Side-chain substitutions in a nanobody against a clostridial sigma-28 factor

Target, the RNA polymerase sigma-28 factor from Clostridia (possibly a single domain): MKTFPQPLEAEEKQYYLQRLKEGDGQARDILVERNLRLVAHIVKKYQGTGEETEDLISIGTIGLIKAVTTFDSGKGSRLATYAARCVENVILS

Starting nanobody: DVQLVESGGGLVQPGGSLRLSCAASGRTFRKGAGGWFRQAPGKEREFVVAIDWRGRTADAVSLEGRFTISRDNAKNTVYLQINSLRPEDTAVYYCASIYWRDKGGSGRFSITIYWGQGTLVTVSS

In silico complex, binder last:
């Protein structure tokens, strides 16, 4: 069974979200890496016959990158909710 | 270690075409995905198009098929063909390469992301 890095704690997430607003590309990459479990969770919905999990995770990660780079915390939504929508949209494309 | 070198940006007139290149040094494009994002002045970054190692593509619907991604595995290069250019396409275009890794063979996987520094495309009369 494949495993992914553990999610960020709430304090770490806020720190990296602030760094991201300041244009920190490393913060972007950390936020993506530490949310891979969300991508894997969503990919499970699409693991029908014929689709390889690694392929779905690779494409879904592009959706996660979109979510992290466009997330606006000031609008009251949570990153995970927004990211799930972005990941699903890319996978269904 | 992988470095991505973007090229092909510049000034073009509306209706023109441009081909961007993203060459990877050090490692081939293997399992994983390559893609293009862009950021216009004063706007959020947006997804443009992506391609996986099997050649499957996904693009942003709002771009109306004007953006085509391709890859040349022998040259470790991903291309973005931009057609029917509009002033709204003015942006810095960023290449990304996403690799799937098995950390130390333990069955623990991570994704390593490499980004280019961007190439400016300006569409203006």
């Amino acid at each position: 069974m494949k495993t992914f890095p553990q999610p960020l704690e709430a304090e770490e997430k806020q720190y990296y979200l602030q760094r991201l607003k300041e244009g920190d590309g490393q913060a972007r990459d950390i936020l993506v890496e530490r949310n891979l479990r969300l991508v894997a969770h969503i990919v499970k919905k699409y693991q029908g016959t014929g689709e390889e999990t690694e392929d779905l995770i690779s494409i879904g990660t592009i959706g996660l990158i979109k979510a992290v780079t466009t997330f606006d915390s000031g609008k009251g939504s949570r990153l995970a909710t927004y990211a799930a929508r972005c990941v699903e949209n890319v996978i269904l494309s | 270690d992988v470095q991505l070198v973007e090229s092909g940006g510049g000034l073009v007139q509306p209706g023109g075409s441009l081909r961007l290149s993203c060459a990877a040094s050090g490692r081939t494009f293997r399992k994983g995905a390559g893609g293009w994002f862009r950021q216009a002045p004063g706007k959020e970054r947006e997804f443009v198009v992506a391609i996986d190692w099997r050649g499957r593509t996904a693009d942003a619907v709002s771009l109306e098929g004007r953006f085509t991604i391709s890859r040349d595995n022998a040259k470790n290069t991903v291309y973005l063909q931009i057609n029917s250019l509009r002033p709204e396409d003015t942006a810095v275009y960023y290449c990304a390469s996403i690799y799937w890794r098995d950390k130390g063979g333990s069955g623990r996987f991570s994704i390593t992301i490499y980004w280019g520094q961007g190439t400016l495309v300006t569409v203006s009369s």

The site comprised a hydrophobic helical face of the target around Ile62 and Ile65, an acidic patch of Glu51, Glu52, Glu54 and Asp55, and the N-terminal loop. The nanobody met it with CDR2, CDR3 and framework residues. Numbering runs sequentially along each chain rather than following an antibody scheme. All structures and binding outcomes here were computed, with no experimental measurements behind them. The starting design served as the first lead.

Compared with the current lead, a mutant with leucine in place of Ala33 was predicted to bind worse. This CDR1 alanine had only grazed target Ser58 and Ile62, and the mutant could not be placed reliably. There may have been too little room for leucine.

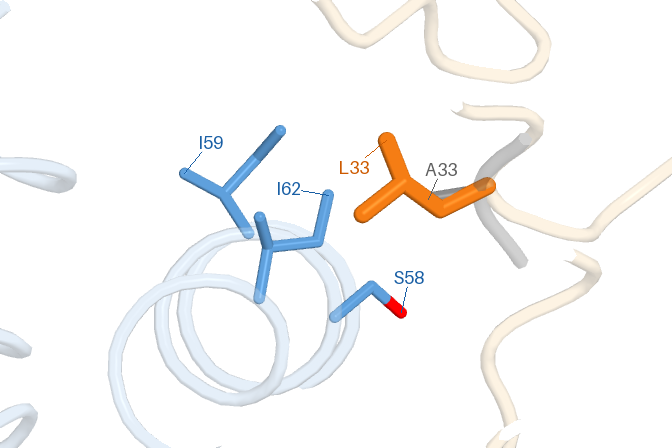
Leucine in place of Ala33, overlaid on the earlier pose near target Ser58, Ile59 and Ile62, with the old side chain gray, the new one orange and target residues blue. Each close-up shows one of several predicted models, with close polar atoms joined by dashes; the text follows the consensus of the predictions, so the two can differ.

With proline in place of Ile113, predicted affinity stood below that of the current lead. The CDR3 isoleucine had rested against target Val32, whereas the mutant yielded no dependable complex. Proline restricts the backbone and lacks an amide hydrogen, so it may have distorted the base of the loop.

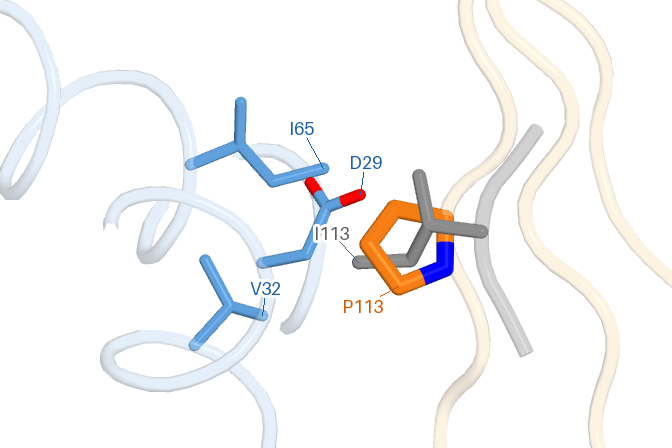
Proline in place of Ile113, overlaid on the earlier pose near target Asp29, Val32 and Ile65.

The mutant with tyrosine in place of Lys103 bound more tightly than the current lead in the model. The CDR3 lysine had made no lasting contact, but tyrosine formed a hydrogen bond to target Glu33, as did the binder's Ser110. Binder Arg30 also gained a salt bridge to target Glu54, although it approached the similarly charged Lys2. The added polar contacts plausibly explained the gain, and this mutant became the lead.

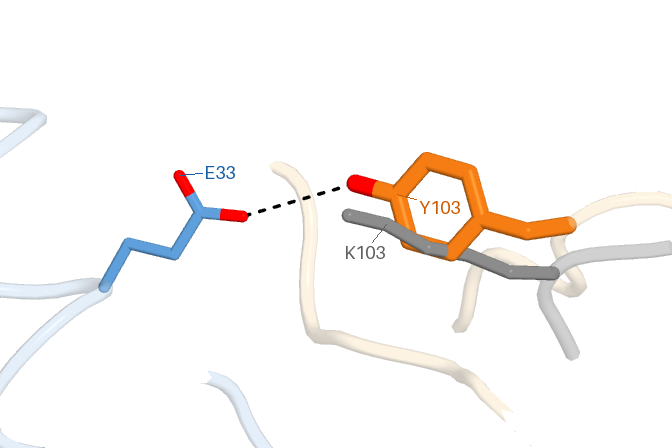
Tyrosine in place of Lys103, with target Glu33.

Given tyrosine in place of Arg54, the nanobody was expected to fall short of the current lead. The CDR2 arginine had formed salt bridges with target Glu51 and Asp55, while tyrosine merely lay against Asp55. The acidic patch apparently preferred a positive partner.

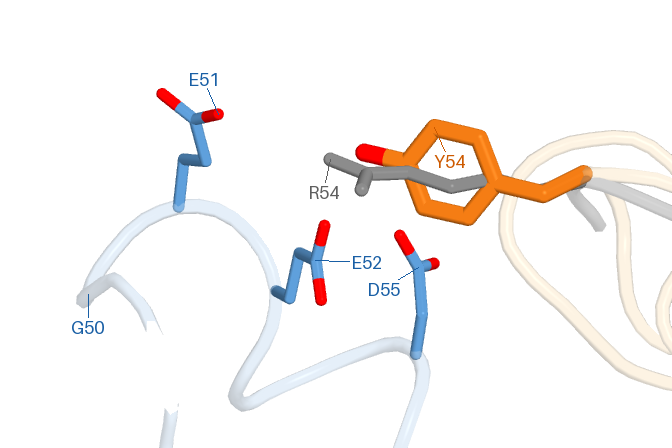
Tyrosine in place of Arg54, with target Glu51, Glu52 and Asp55.

Leucine in place of Gly34, together with proline in place of Gly107, was predicted to make binding far worse. Gly34 in CDR1 had skimmed target Ile62, and Gly107 in CDR3 had shared a backbone hydrogen bond with target Thr3. No convincing binding mode emerged. Either crowding by leucine or stiffening by proline could have been responsible.

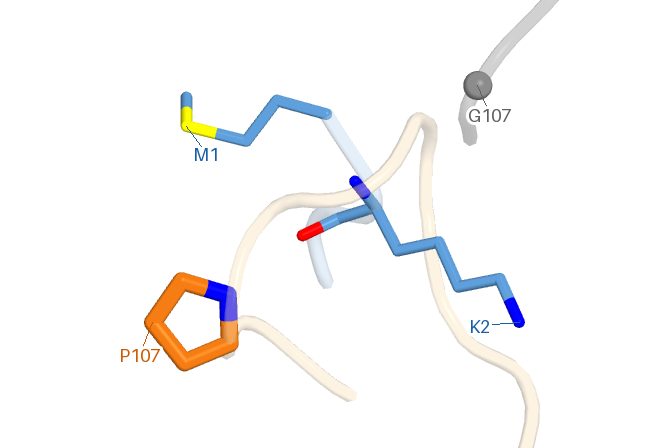
Proline in place of Gly107, overlaid on the earlier pose near target Met1 and Lys2.

By the model's reckoning, a mutant with tyrosine in place of both Asp52 and Phe109, and methionine in place of Ile111, was a weaker binder than the current lead. In CDR2, Tyr52 extended aspartate's contact with target Ile59 to Ser58 and Ile62, and in CDR3, Met111 kept isoleucine's contacts with target Leu36 and Thr61. However, Tyr109 lacked phenylalanine's backbone hydrogen bond to target Thr3, and binder Arg30 lost its salt bridge. These losses may have outweighed the extra packing.

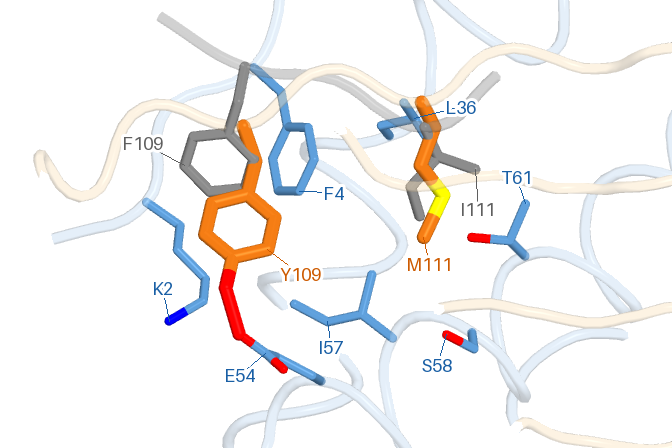
Tyrosine in place of Phe109 and methionine in place of Ile111, with target Lys2, Phe4, Leu36, Glu54 and Thr61.

Serine in place of Ala58, combined with tyrosine in place of Phe109 and methionine in place of Ile111, was predicted to bind worse than the current lead. The CDR2 serine kept alanine's contact with target Val90 and added a hydrogen bond to Ser93. Tyr109 exchanged the backbone bond to target Thr3 for hydrogen bonds to Lys2 and Glu54, while Met111 packed as isoleucine had. The binder's Arg30 salt bridge and Tyr103 hydrogen bond both disappeared, so the new bonds seemed insufficient compensation.

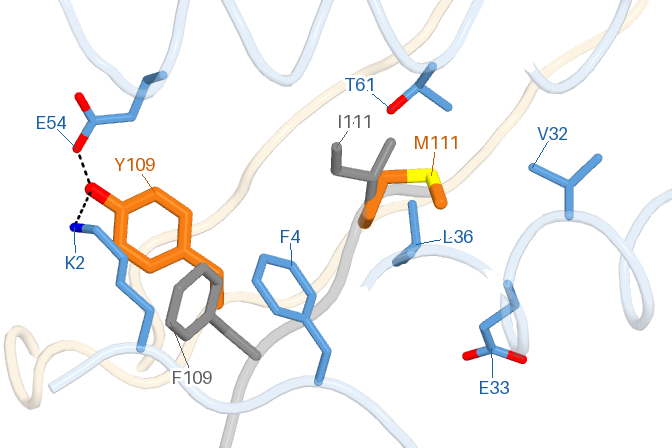
Tyrosine in place of Phe109 and methionine in place of Ile111, with target Lys2, Glu33, Leu36, Glu54 and Thr61.

With aspartate in place of Phe109, computed affinity stood far below that of the current lead. The phenylalanine had lain against target Lys2 while bonding to the Thr3 backbone, and the mutant had no well-defined pose. A short, charged side chain probably could not replace the ring's packing, and might have been repelled by target Glu54.

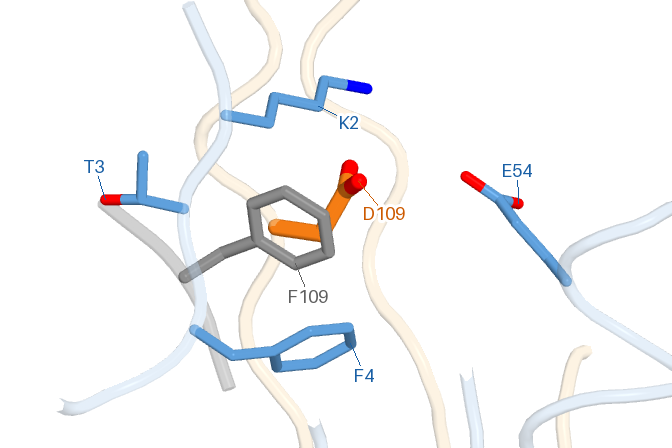
Aspartate in place of Phe109, overlaid on the earlier pose near target Lys2, Thr3, Phe4 and Glu54.

A mutant with tyrosine in place of both Asp52 and Phe109, and methionine in place of Arg108, was predicted to bind about as tightly as the current lead. Tyr52 again broadened the packing, Tyr109 retained phenylalanine's contacts, and Met108 in CDR3 only brushed target Thr3, as arginine had. Loss of the binder's Arg30 salt bridge may have offset any benefit.

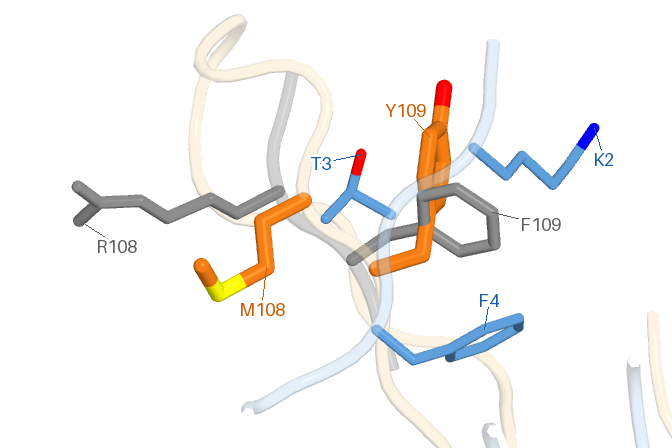
Tyrosine in place of Phe109 and methionine in place of Arg108, with target Lys2, Thr3 and Phe4.

Given tyrosine in place of both Phe29 and Asp52, and methionine in place of Ile111, the nanobody was expected to surpass the current lead by a wide margin. Tyr52 covered target Ser58, Ile59 and Ile62, a largely nonpolar surface seemingly better suited to a ring than a carboxylate. Met111 kept target Leu36 and traded Thr61 for Ser58. Binder Arg45 and Arg56 gained hydrogen bonds to target Thr69 and Ser93, respectively, although Tyr103 lost its bond. Position 29 in CDR1 had no stable target contact before or after. All three substitutions were carried forward as the new lead.

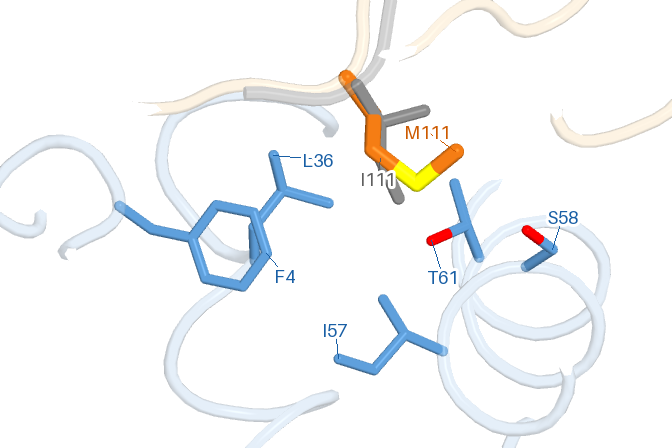
Methionine in place of Ile111, with target Leu36, Ser58 and Thr61.

Tyrosine in place of Phe109, tested alone, was predicted to leave binding about the same. The contact with target Lys2 lapsed, but the backbone bond to Thr3 persisted, suggesting that either ring was acceptable here. This mutant differed only by Tyr29 from the earlier, weaker one carrying Tyr52, Tyr109 and Met111. Tyr29 therefore seemed to help, for reasons its contacts did not reveal. The lead retained Phe109.

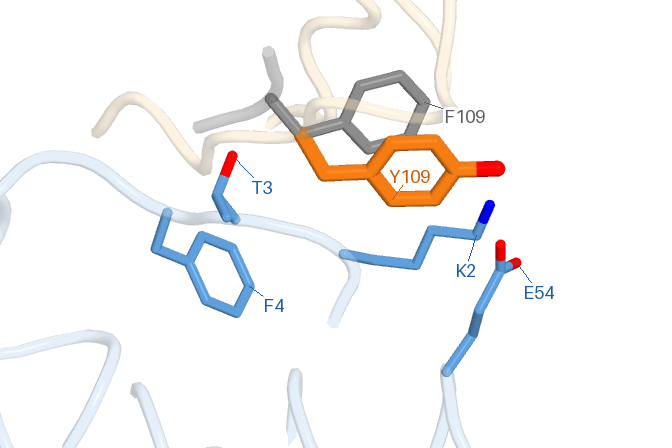
Tyrosine in place of Phe109, with target Lys2, Thr3, Phe4 and Glu54.

By the model's reckoning, alanine in place of Arg56 with valine in place of Ile98 gave a far weaker binder than the current lead. The CDR2 arginine had paired with target Glu51, lain against Ile59, and hydrogen-bonded to the backbone of Ile91 and Ser93; alanine did none of this. In CDR3, the shorter valine kept target Thr61 but lost Ile62 and Ile65. Both truncations plausibly contributed.

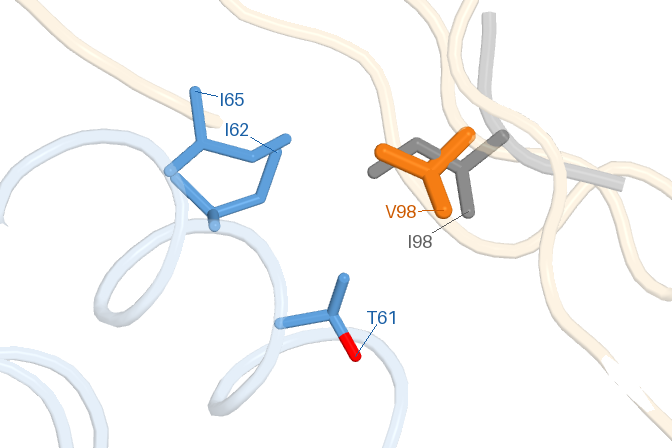
Valine in place of Ile98, with target Thr61, Ile62 and Ile65.

Relative to the current lead, a mutant with aspartate in place of Arg30, tyrosine in place of Phe109 and threonine in place of Ser110 was predicted to bind far worse. The CDR1 charge reversal removed the salt bridge to target Glu54, Thr110 lost serine's contact with target Pro5, and Tyr109 only grazed Thr3. Because Tyr109 alone had been tolerated, suspicion fell on the other two substitutions.

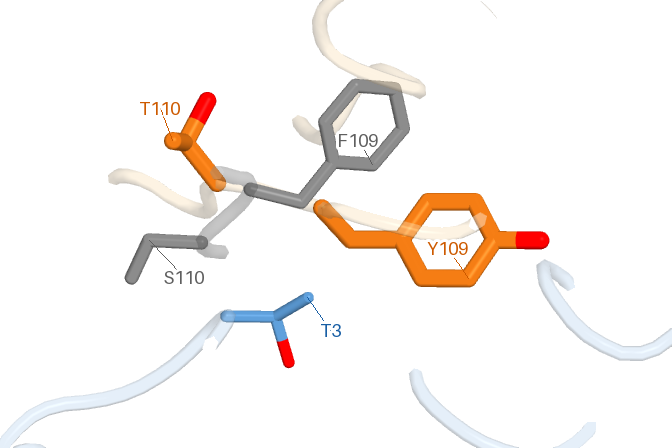
Tyrosine in place of Phe109 and threonine in place of Ser110 near target Thr3, with the old binder overlaid on the new pose.

With serine in place of Ala58 and methionine in place of Arg108, predicted affinity stood above that of the current lead. Methionine settled against target Pro5, whereas arginine had merely brushed Thr3, and serine came lightly against target Val90, where alanine no longer made contact. The nonpolar packing on proline may have helped, but each substitution had appeared earlier in a mutant that brought no gain, so context probably mattered. The pair was kept in the new lead.

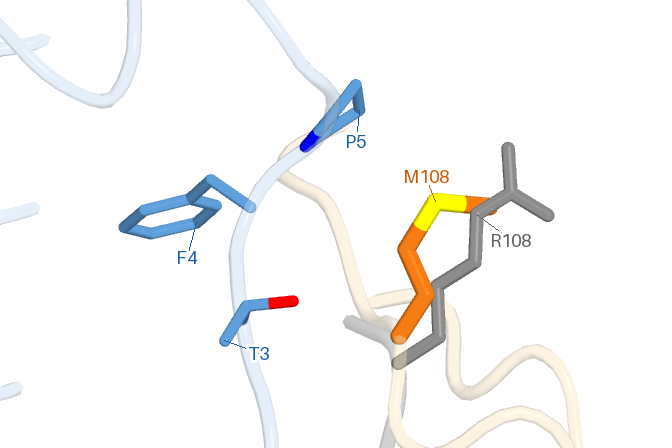
Methionine in place of Arg108, with target Thr3, Phe4 and Pro5.

The mutant with arginine in place of Gly32 and phenylalanine in place of Tyr52 bound far less tightly than the current lead in the model. Phenylalanine preserved tyrosine's packing, but arginine lost the CDR1 glycine's backbone hydrogen bond to target Ser58. The binder's Arg30, Gly107 and Ser110 also lost polar contacts. Disruption by the bulky arginine seemed the likelier cause, though it was not tested alone.

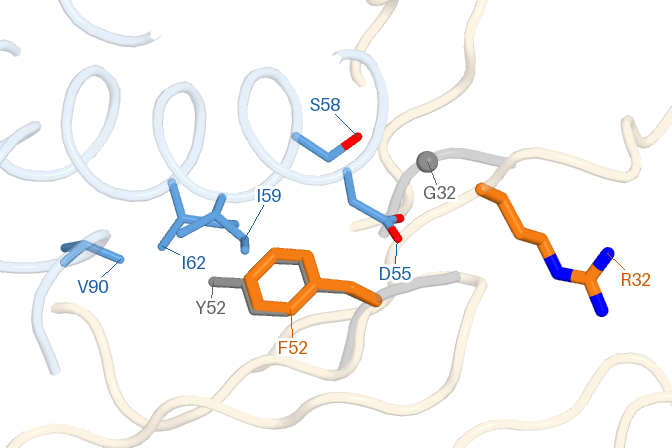
Phenylalanine in place of Tyr52 and arginine in place of Gly32, with target Asp55, Ser58, Ile59 and Ile62.

Given alanine in place of Trp100 and leucine in place of Met108, the nanobody was expected to fall far short of the current lead. The CDR3 tryptophan had spanned target Phe4, Glu54 and Ile57; alanine no longer reached Phe4, and leucine lost methionine's contact with Pro5. The whole binder shifted, suggesting that these side chains had helped hold it in position.

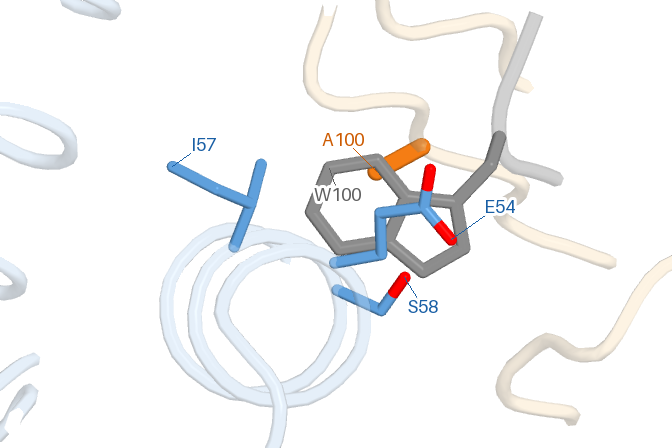
Alanine in place of Trp100 near target Glu54, Ile57 and Ser58, with the old binder overlaid on the new pose.

The best design was thus the lead carrying Tyr29, Tyr52, Ser58, Tyr103, Met108 and Met111. It had a confidently modelled interface and was predicted to bind far better than the starting nanobody.

Final sequence: DVQLVESGGGLVQPGGSLRLSCAASGRTYRKGAGGWFRQAPGKEREFVVAIYWRGRTSDAVSLEGRFTISRDNAKNTVYLQINSLRPEDTAVYYCASIYWRDYGGSGMFSMTIYWGQGTLVTVSS

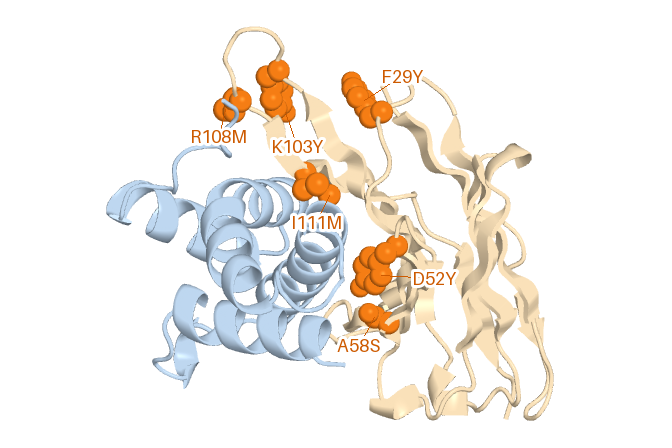
The final complex, with the target pale blue, the binder pale orange and side chains that differ from the start shown as orange spheres.

Overall, the predictions favored hydrophobic coverage of the target's Ile59, Ile62 and Ile65 face, supplied by binder Phe37, Phe47, Tyr52, Ile98, Ile113 and Trp115. They favored arginines at binder positions 30, 54 and 56 opposite the acidic patch. Along the target's N-terminal loop, they favored bulky Trp100, methionine at 108, an aromatic ring at 109, and backbone hydrogen bonds to Thr3. Tyrosines at 29 and 103 were also favored, although neither made a steady contact in the final complex. The changes to avoid, some tested only in combination, were enlarging the small CDR1 residues at 32 to 34, introducing proline at 107 or 113, placing aspartate at 30 or 109, and shortening the side chains at 56, 98 and 100.